The binder covered a surface of the inhibitor I9 domain-containing protein from Rhizoctonia solani made up of strands, a largely greasy loop, and a stretch near the C-terminus that includes a short helix. The structures and binding outcomes described here all came from computation, not experiment.

Target sequence: MQASGRVPISRAGDSAIPGTYIVTLKPDCNLKSHLDSMKQTHQDATPSQFQVIHEFDILKGYQAKLGGPVLDHLTQRNDVKAIVEERRGTLDGIDALDGGY

Starting sequence of the 82-residue minibinder: SPNMSEDDLAMALVIKADPKIAGLSERTARRKVKRAIREWRRKNGGKEVTLASVLQIAEAAIADEPPDIQKRLMPRILEILL

At the start, the binder's helix 3 lay against target Ile22 and the Phe56–Leu59 loop, with helix 4 alongside. The segment leading into helix 3 made backbone hydrogen bonds with the target's Glu86–Gly89 stretch, while helices 1 and 2 met target Leu91. Each mutant was built from the current lead, initially this design, and compared with it.

## Mutant 1

I'd call Lys16Phe (helix 1), Ala52Asn and Gln56Leu (helix 3), and Gln70Phe (helix 4) together a heavy loser for predicted binding. The binder shifted. Phe16 found target Thr24 and Asn52 added target Phe56, while Leu56 kept the glutamine's partners. However, Phe70 lost target Ile58, and binder Met74 left Ile58 and Leu59. Weaker packing on that greasy loop may have been the cost, though no single change could be blamed.

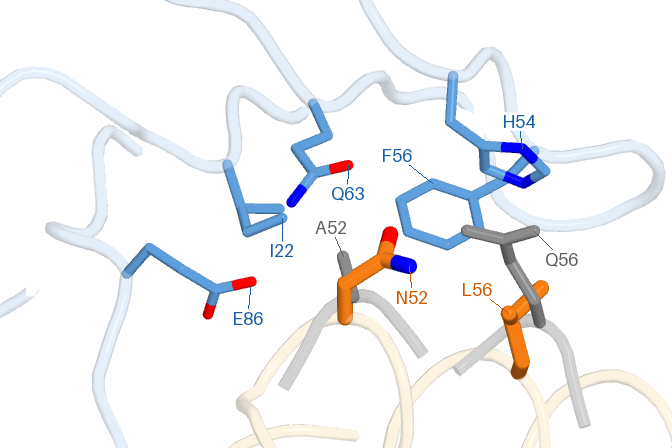
Ala52Asn and Gln56Leu near target His54, Phe56, Gln63 and Glu86, with old side chains gray, new ones orange and target residues blue. Dashes in these pictures mark polar contacts in a single prediction; the text counts only contacts that most of the models share.

## Mutant 2

What Arg31His and Val33Phe (helix 2) with Leu51Phe and Glu59Ser (helix 3) produced was much weaker predicted binding. The binder's Leu51 had rested on target Ile22, Arg87 and Thr90. In the shifted pose, phenylalanine kept the backbone hydrogen bonds but packed only on Arg87, perhaps because a rigid ring fitted poorly. Ser59 gave up the glutamate's hydrogen bonds to the target loop, and neither His31 nor Phe33 made lasting contact.

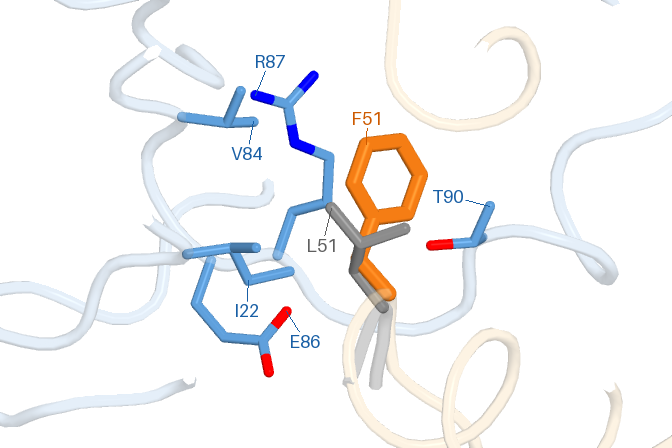
Leu51Phe among target Ile22, Val84, Glu86, Arg87 and Thr90.

## Mutant 3

Flagging Lys34Ile (helix 2), Glu59Arg and Ile62Glu (helix 3), and Leu78Phe (helix 4): predicted to be far looser than the current lead. Arg59 turned a like-charge encounter with target Asp57 into a salt bridge, but lost the hydrogen bonds to the loop's backbone. Glu62 abandoned target Ile58, Ile34 only grazed Ile94, and Phe78 settled on Leu59. The binder also moved, breaking Leu51's backbone bond to target Arg87. Matching one pair of charges did not rescue the combination.

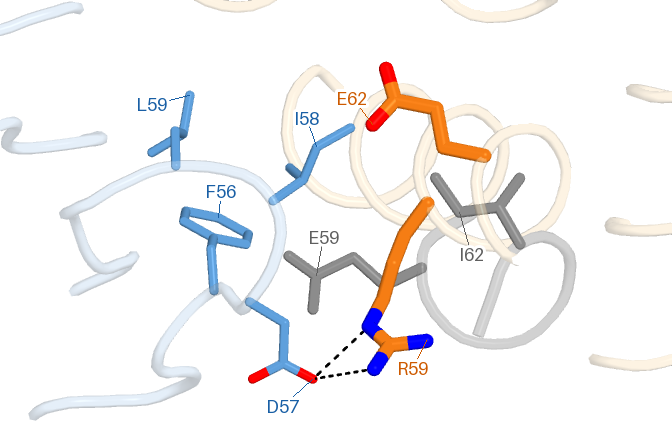
Glu59Arg and Ile62Glu beside target Phe56, Asp57, Ile58 and Leu59.

## Mutant 4

Annotation for the binder: Val33Ala, in helix 2, made it bind about the same in the prediction. Valine had only brushed target Ile94, and alanine had no lasting partner. Although the pose moved, this marginal contact seemed dispensable, and the current lead stayed.

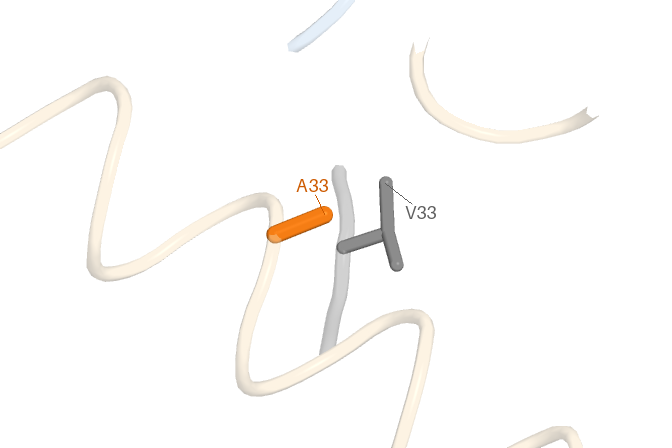
Val33Ala, with the old binder overlaid on the new pose and no target residue near enough to draw.

## Mutant 5

Val33Ile with Glu59Ser probably left the binder holding the target about as tightly, by prediction. Ile33 grazed target Ile94, as valine had. Ser59 lost the glutamate's packing and hydrogen bonds along the target loop, but also its closeness to the acidic Asp57. These effects may have cancelled, or new contacts in the shifted pose, including a salt bridge from binder Lys34 to target Asp98, may have compensated.

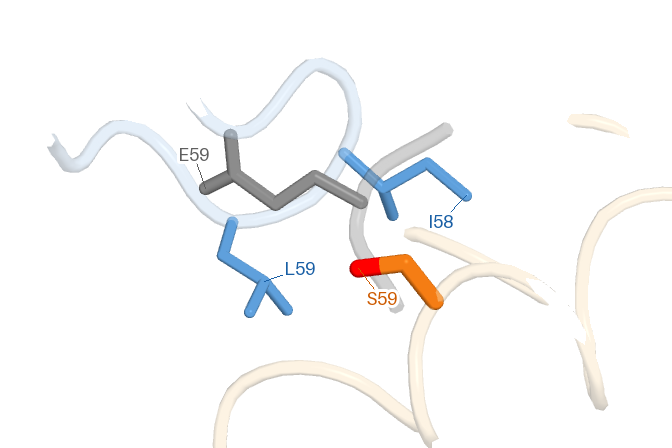
Glu59Ser near target Ile58 and Leu59, with the old binder overlaid on the new pose.

## Mutant 6

The Asn3Phe variant's predicted binding outperformed the current lead. In the binder's N-terminal loop, asparagine had lacked a steady partner, whereas phenylalanine packed on target Thr90, whose methyl group offers a small nonpolar surface. As the pose adjusted, binder Val49 met target Gly89 and Thr90, and binder Thr50 hydrogen-bonded to Glu86. The gain may have come from both the ring and this reseating. Asn3Phe was carried forward.

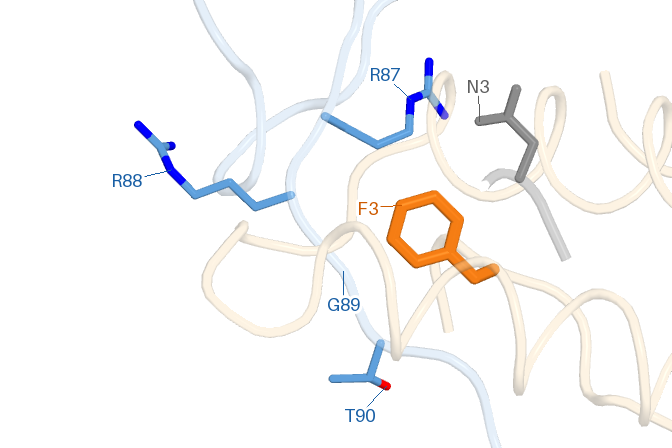
Asn3Phe near target Arg87, Arg88, Gly89 and Thr90, with the old binder overlaid on the new pose.

## Mutant 7

I'd call Phe3Tyr with Leu51Asn a major loser for predicted binding. The pose shifted, and Tyr3 did not hold target Thr90. Asn51 hydrogen-bonded to that threonine, but gave up leucine's packing on target Ile22 and Val84 and its backbone bond to Arg87. A small polar amide was plausibly a poor substitute on this hydrophobic patch, although either change could have contributed.

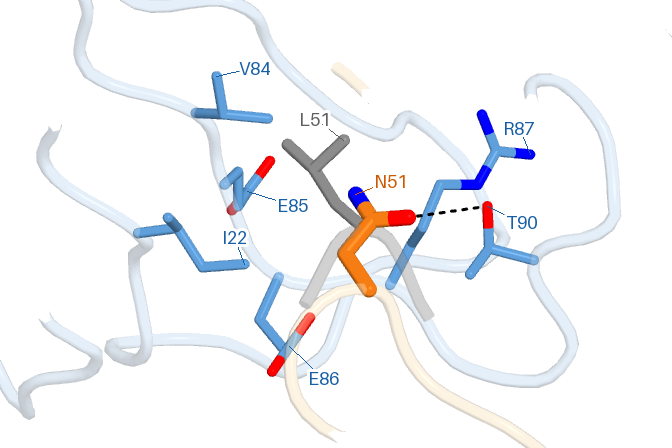
Leu51Asn among target Ile22, Val84, Glu86, Arg87 and Thr90.

## Mutant 8

What Phe3Tyr with Leu78Ile produced was far weaker modelled binding. Tyr3 again lost target Thr90 as the binder moved. In helix 4, Leu78 had packed on target Thr24 and Leu59, whereas isoleucine, which branches nearer the backbone, only skimmed Leu59 and Lys81. Two large losses sharing Phe3Tyr cast suspicion on its added hydroxyl, but it was never tested alone.

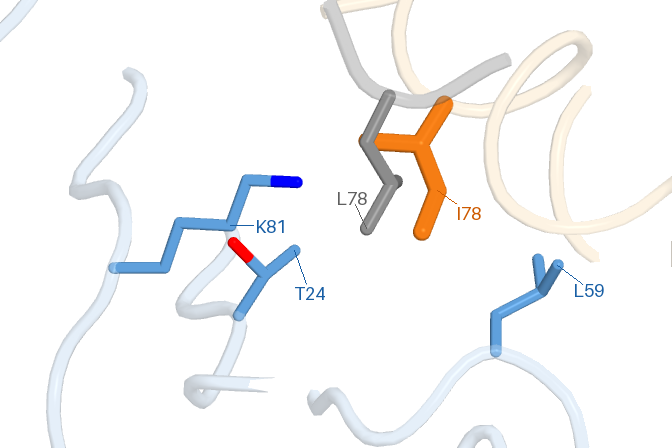
Leu78Ile near target Thr24, Leu59 and Lys81.

## Mutant 9

Flagging Pro2Lys (N-terminal loop) with Val54Ile (helix 3): probably indistinguishable from the current lead in predicted binding. Lys2 dropped proline's contact with target Arg87, while the larger Ile54 packed on target Leu91, which valine had scarcely reached. Gain and loss may have balanced, and neither change was kept.

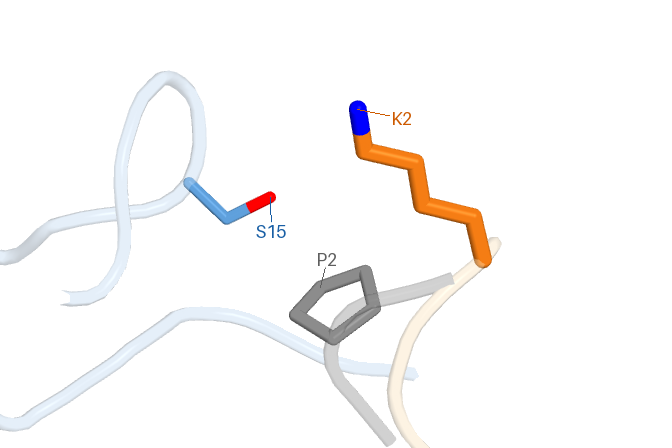
Pro2Lys near target Ser15, with the old binder overlaid on the new pose.

## Mutant 10

Annotation for the binder: Ile37Tyr (helix 2) with Leu82Asn (C-terminus) made it bind better in the model. Ile37 had made only glancing contact with target Leu91 and Ile94, and tyrosine's broad ring packed on both. Asn82 kept leucine's contact with target Val84 while adding hydrogen bonds to Ser10 and Arg87. Each side chain appeared to suit its surroundings, so the credit could not be divided. Both joined the current lead.

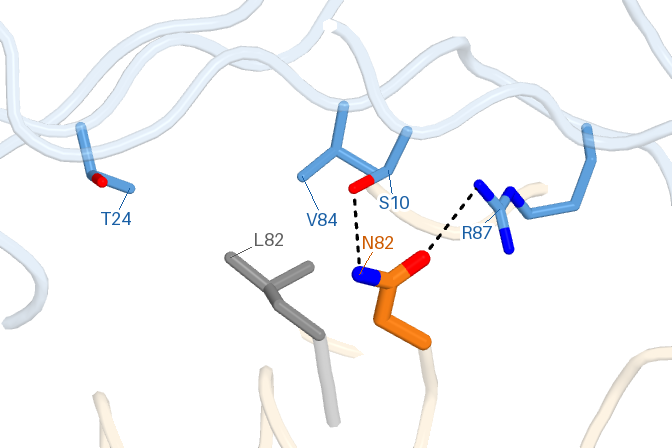
Leu82Asn among target Ser10, Thr24, Val84 and Arg87.

## Mutant 11

Arg41Phe (helix 2), Glu48Asp (the following loop), Leu51Lys and Val54Ala probably left the binder holding the target less tightly, according to the prediction. Asp48 preserved the salt bridge with target Arg88, but Phe41 could not keep the one with Asp95, and Ala54 fell short of Leu91. Lys51 reached target Val84 and the Glu85 backbone while losing Ile22 and the backbone bond to Arg87. Every replacement of Leu51 had lost Ile22, though always alongside other changes.

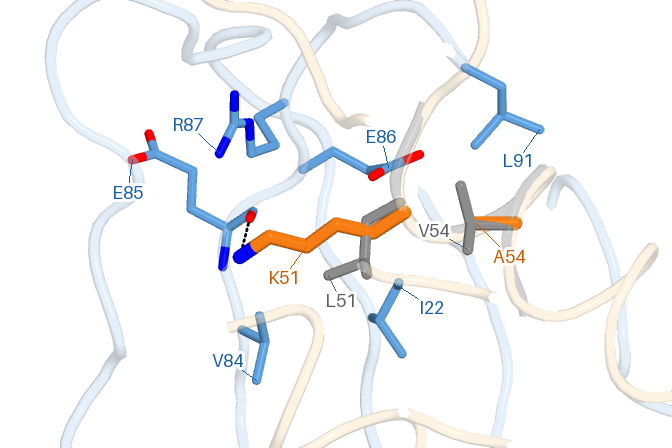
Leu51Lys and Val54Ala near target Ile22, Val84, Glu85, Arg87 and Leu91.

## Mutant 12

The Lys34Arg and Leu55Tyr variant's predicted binding underperformed the current lead. Arg34 exchanged packing on target Leu97 for a salt bridge with Asp98. In helix 3, Tyr55 kept target Ile22 and Phe56 and added Leu59, while binder Met74 lost Ile58. The contacts did not readily explain the decline, though a hydroxyl among greasy residues was one possible cost.

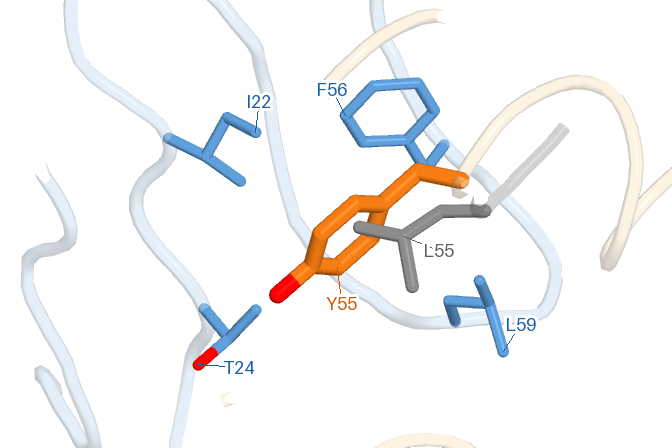
Leu55Tyr among target Ile22, Thr24, Phe56 and Leu59.

## Mutant 13

I'd call Met74Phe, in helix 4, a loser for predicted binding. Phenylalanine touched the same target residues as methionine, Ile58 and Leu59. Farther off, binder Arg41 lost its salt bridge to target Asp95, and binder Asn82 left Ser10 and Val84. Flexible methionine may have accommodated the loop without disturbing the rest of the interface as the stiff ring did.

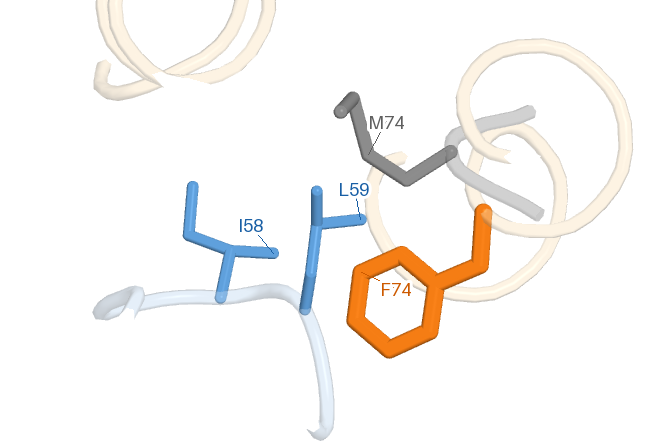
Met74Phe against target Ile58 and Leu59.

## Mutant 14

What Ala52Ser produced was essentially unaltered predicted binding. Serine kept the backbone bond to target Glu86 and added hydrogen bonds to Gln63 and Glu86, but lost alanine's contact with Phe56. New hydrogen bonds replace bonds to water, which may be why they brought no net gain. The current lead stood.

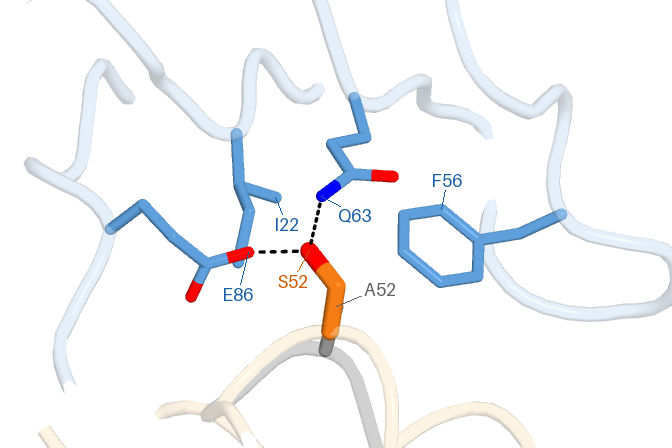
Ala52Ser among target Ile22, Phe56, Gln63 and Glu86.

## Mutant 15

Flagging Pro19Ala (helix 1), Arg27Glu and Lys34Arg (helix 2), and Ala52Ser: predicted to be tighter than the current lead. Positions 19 and 27 had no steady target partner before or after. Arg34 moved from target Leu97 to Tyr101, and Ser52 repeated the bonds that had been neutral alone. Meanwhile, binder Ser5 and Asp7 hydrogen-bonded to the backbone of target Thr90, and Asp7 formed a salt bridge with Arg87. This indirect engagement of the N-terminus may have supplied the gain. All four changes were carried forward.

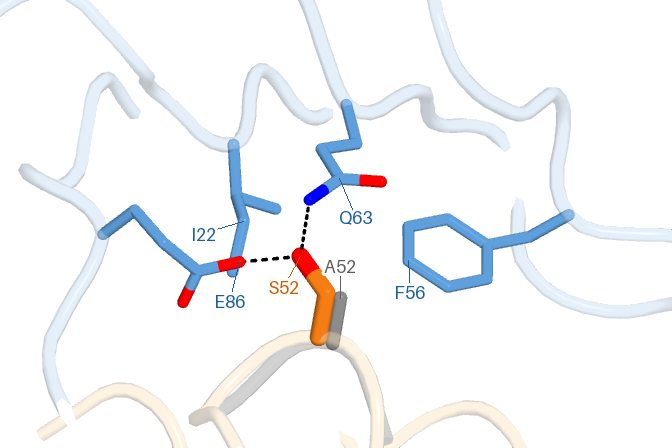
Ala52Ser beside target Ile22, Phe56, Gln63 and Glu86.

## Mutant 16

Annotation for the binder: Ala17Arg (helix 1) with Val33Ile, Arg34Lys and Tyr37Phe (helix 2) made it bind worse in the prediction. Arg17 stayed out of contact, and Ile33 still only brushed target Ile94. Lys34 traded target Tyr101 for Asp98, and Phe37 kept Leu91 and Asp95 but lost Ile94. Binder Asp7 also released target Arg87, Thr90 and Leu91, suggesting that even conservative changes could loosen contacts some distance away.

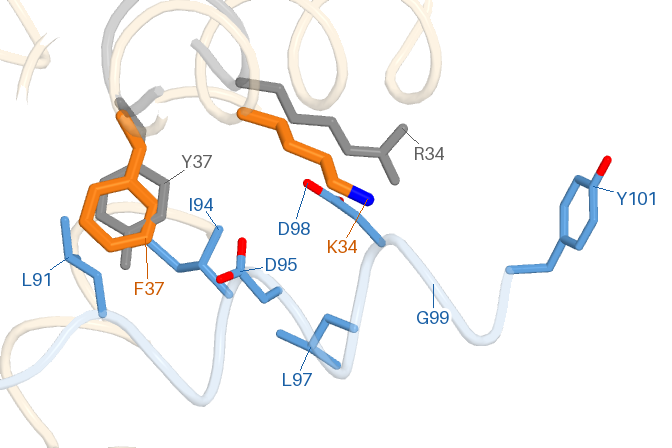
Arg34Lys and Tyr37Phe near target Leu91, Ile94, Asp95, Asp98 and Tyr101.

## Mutant 17

Leu55Phe probably left the binder holding the target just as tightly, as modelled, and was not kept. The ring retained target Ile22 and Phe56 but not Leu59. The site therefore seemed to tolerate an aromatic side chain, hinting that Mutant 12 had suffered from tyrosine's hydroxyl or its companion change more than from bulk.

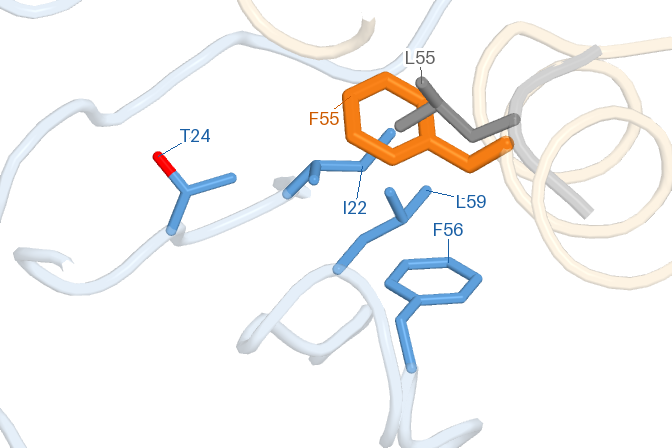
Leu55Phe among target Ile22, Thr24, Phe56 and Leu59.

## Mutant 18

The Ser5Val (N-terminal loop) and Arg30Asp (helix 2) variant's predicted binding underperformed the current lead. Valine, lacking a hydroxyl, lost serine's hydrogen bond and packing at target Thr90. Asp30 merely grazed target Leu97, where arginine had made no lasting contact. Binder Asp7 lost its salt bridge to target Arg87 and binder Asp8 left Leu91, so a loosened N-terminus was a plausible cause.

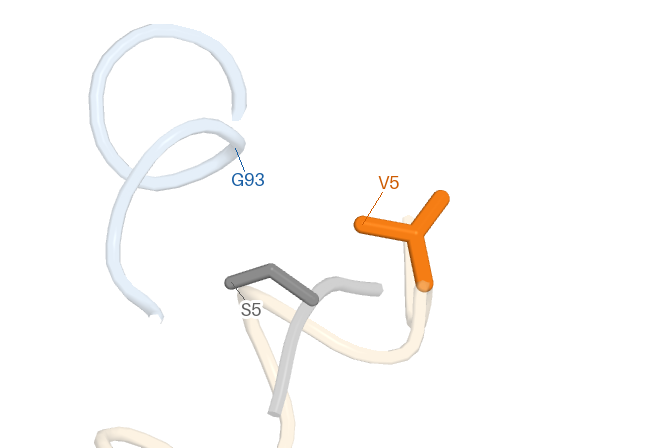
Ser5Val near target Gly93, with the old binder overlaid on the new pose.

## The design and its target

The best design was Mutant 15, carrying Asn3Phe, Pro19Ala, Arg27Glu, Lys34Arg, Ile37Tyr, Ala52Ser and Leu82Asn. It was predicted to bind far better than the start, with a confidently modelled interface.

Final sequence: SPFMSEDDLAMALVIKADAKIAGLSEETARRKVRRAYREWRRKNGGKEVTLSSVLQIAEAAIADEPPDIQKRLMPRILEILN

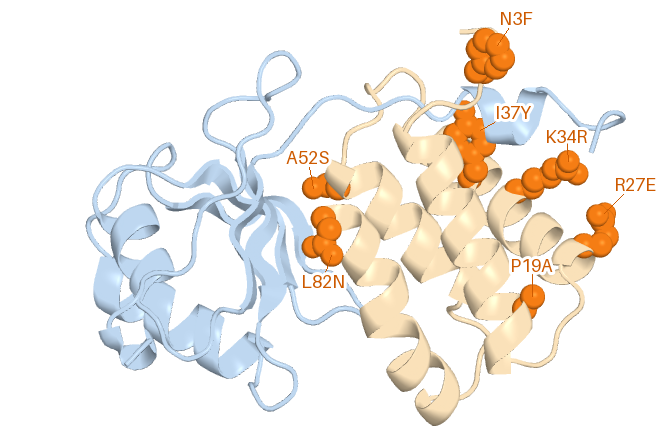
The final complex, with the target pale blue, the binder pale orange and side chains that differ from the start as orange spheres.

The predictions favored a hydrophobic center on target Ile22, Phe56, Ile58 and Leu59. This meant leucine at binder position 51, leucine or phenylalanine at 55, and methionine at 74, supported by Ile62 and Leu78. Beside it, binder Val49 and Leu51 paired with the target backbone, Glu48 met target Arg88, and either alanine or serine served at 52.

Around target Arg87–Ile94, they favored a hydroxyl at binder position 5, an acid at 7 and tyrosine at 37, with Arg34 reaching target Tyr101. Phe3 and Asn82 arrived with improvements, but their contacts were not among those of the final interface. Position 33 accepted alanine or isoleucine, and Glu59's hydrogen bonds appeared replaceable.

The predictions argued against phenylalanine at 74 and, less certainly because other changes accompanied them, against tyrosine at 3 or 55, valine at 5, and aromatic or polar replacements for Leu51. Throughout, they favored preserving the overall fit over adding an isolated salt bridge or hydrogen bond.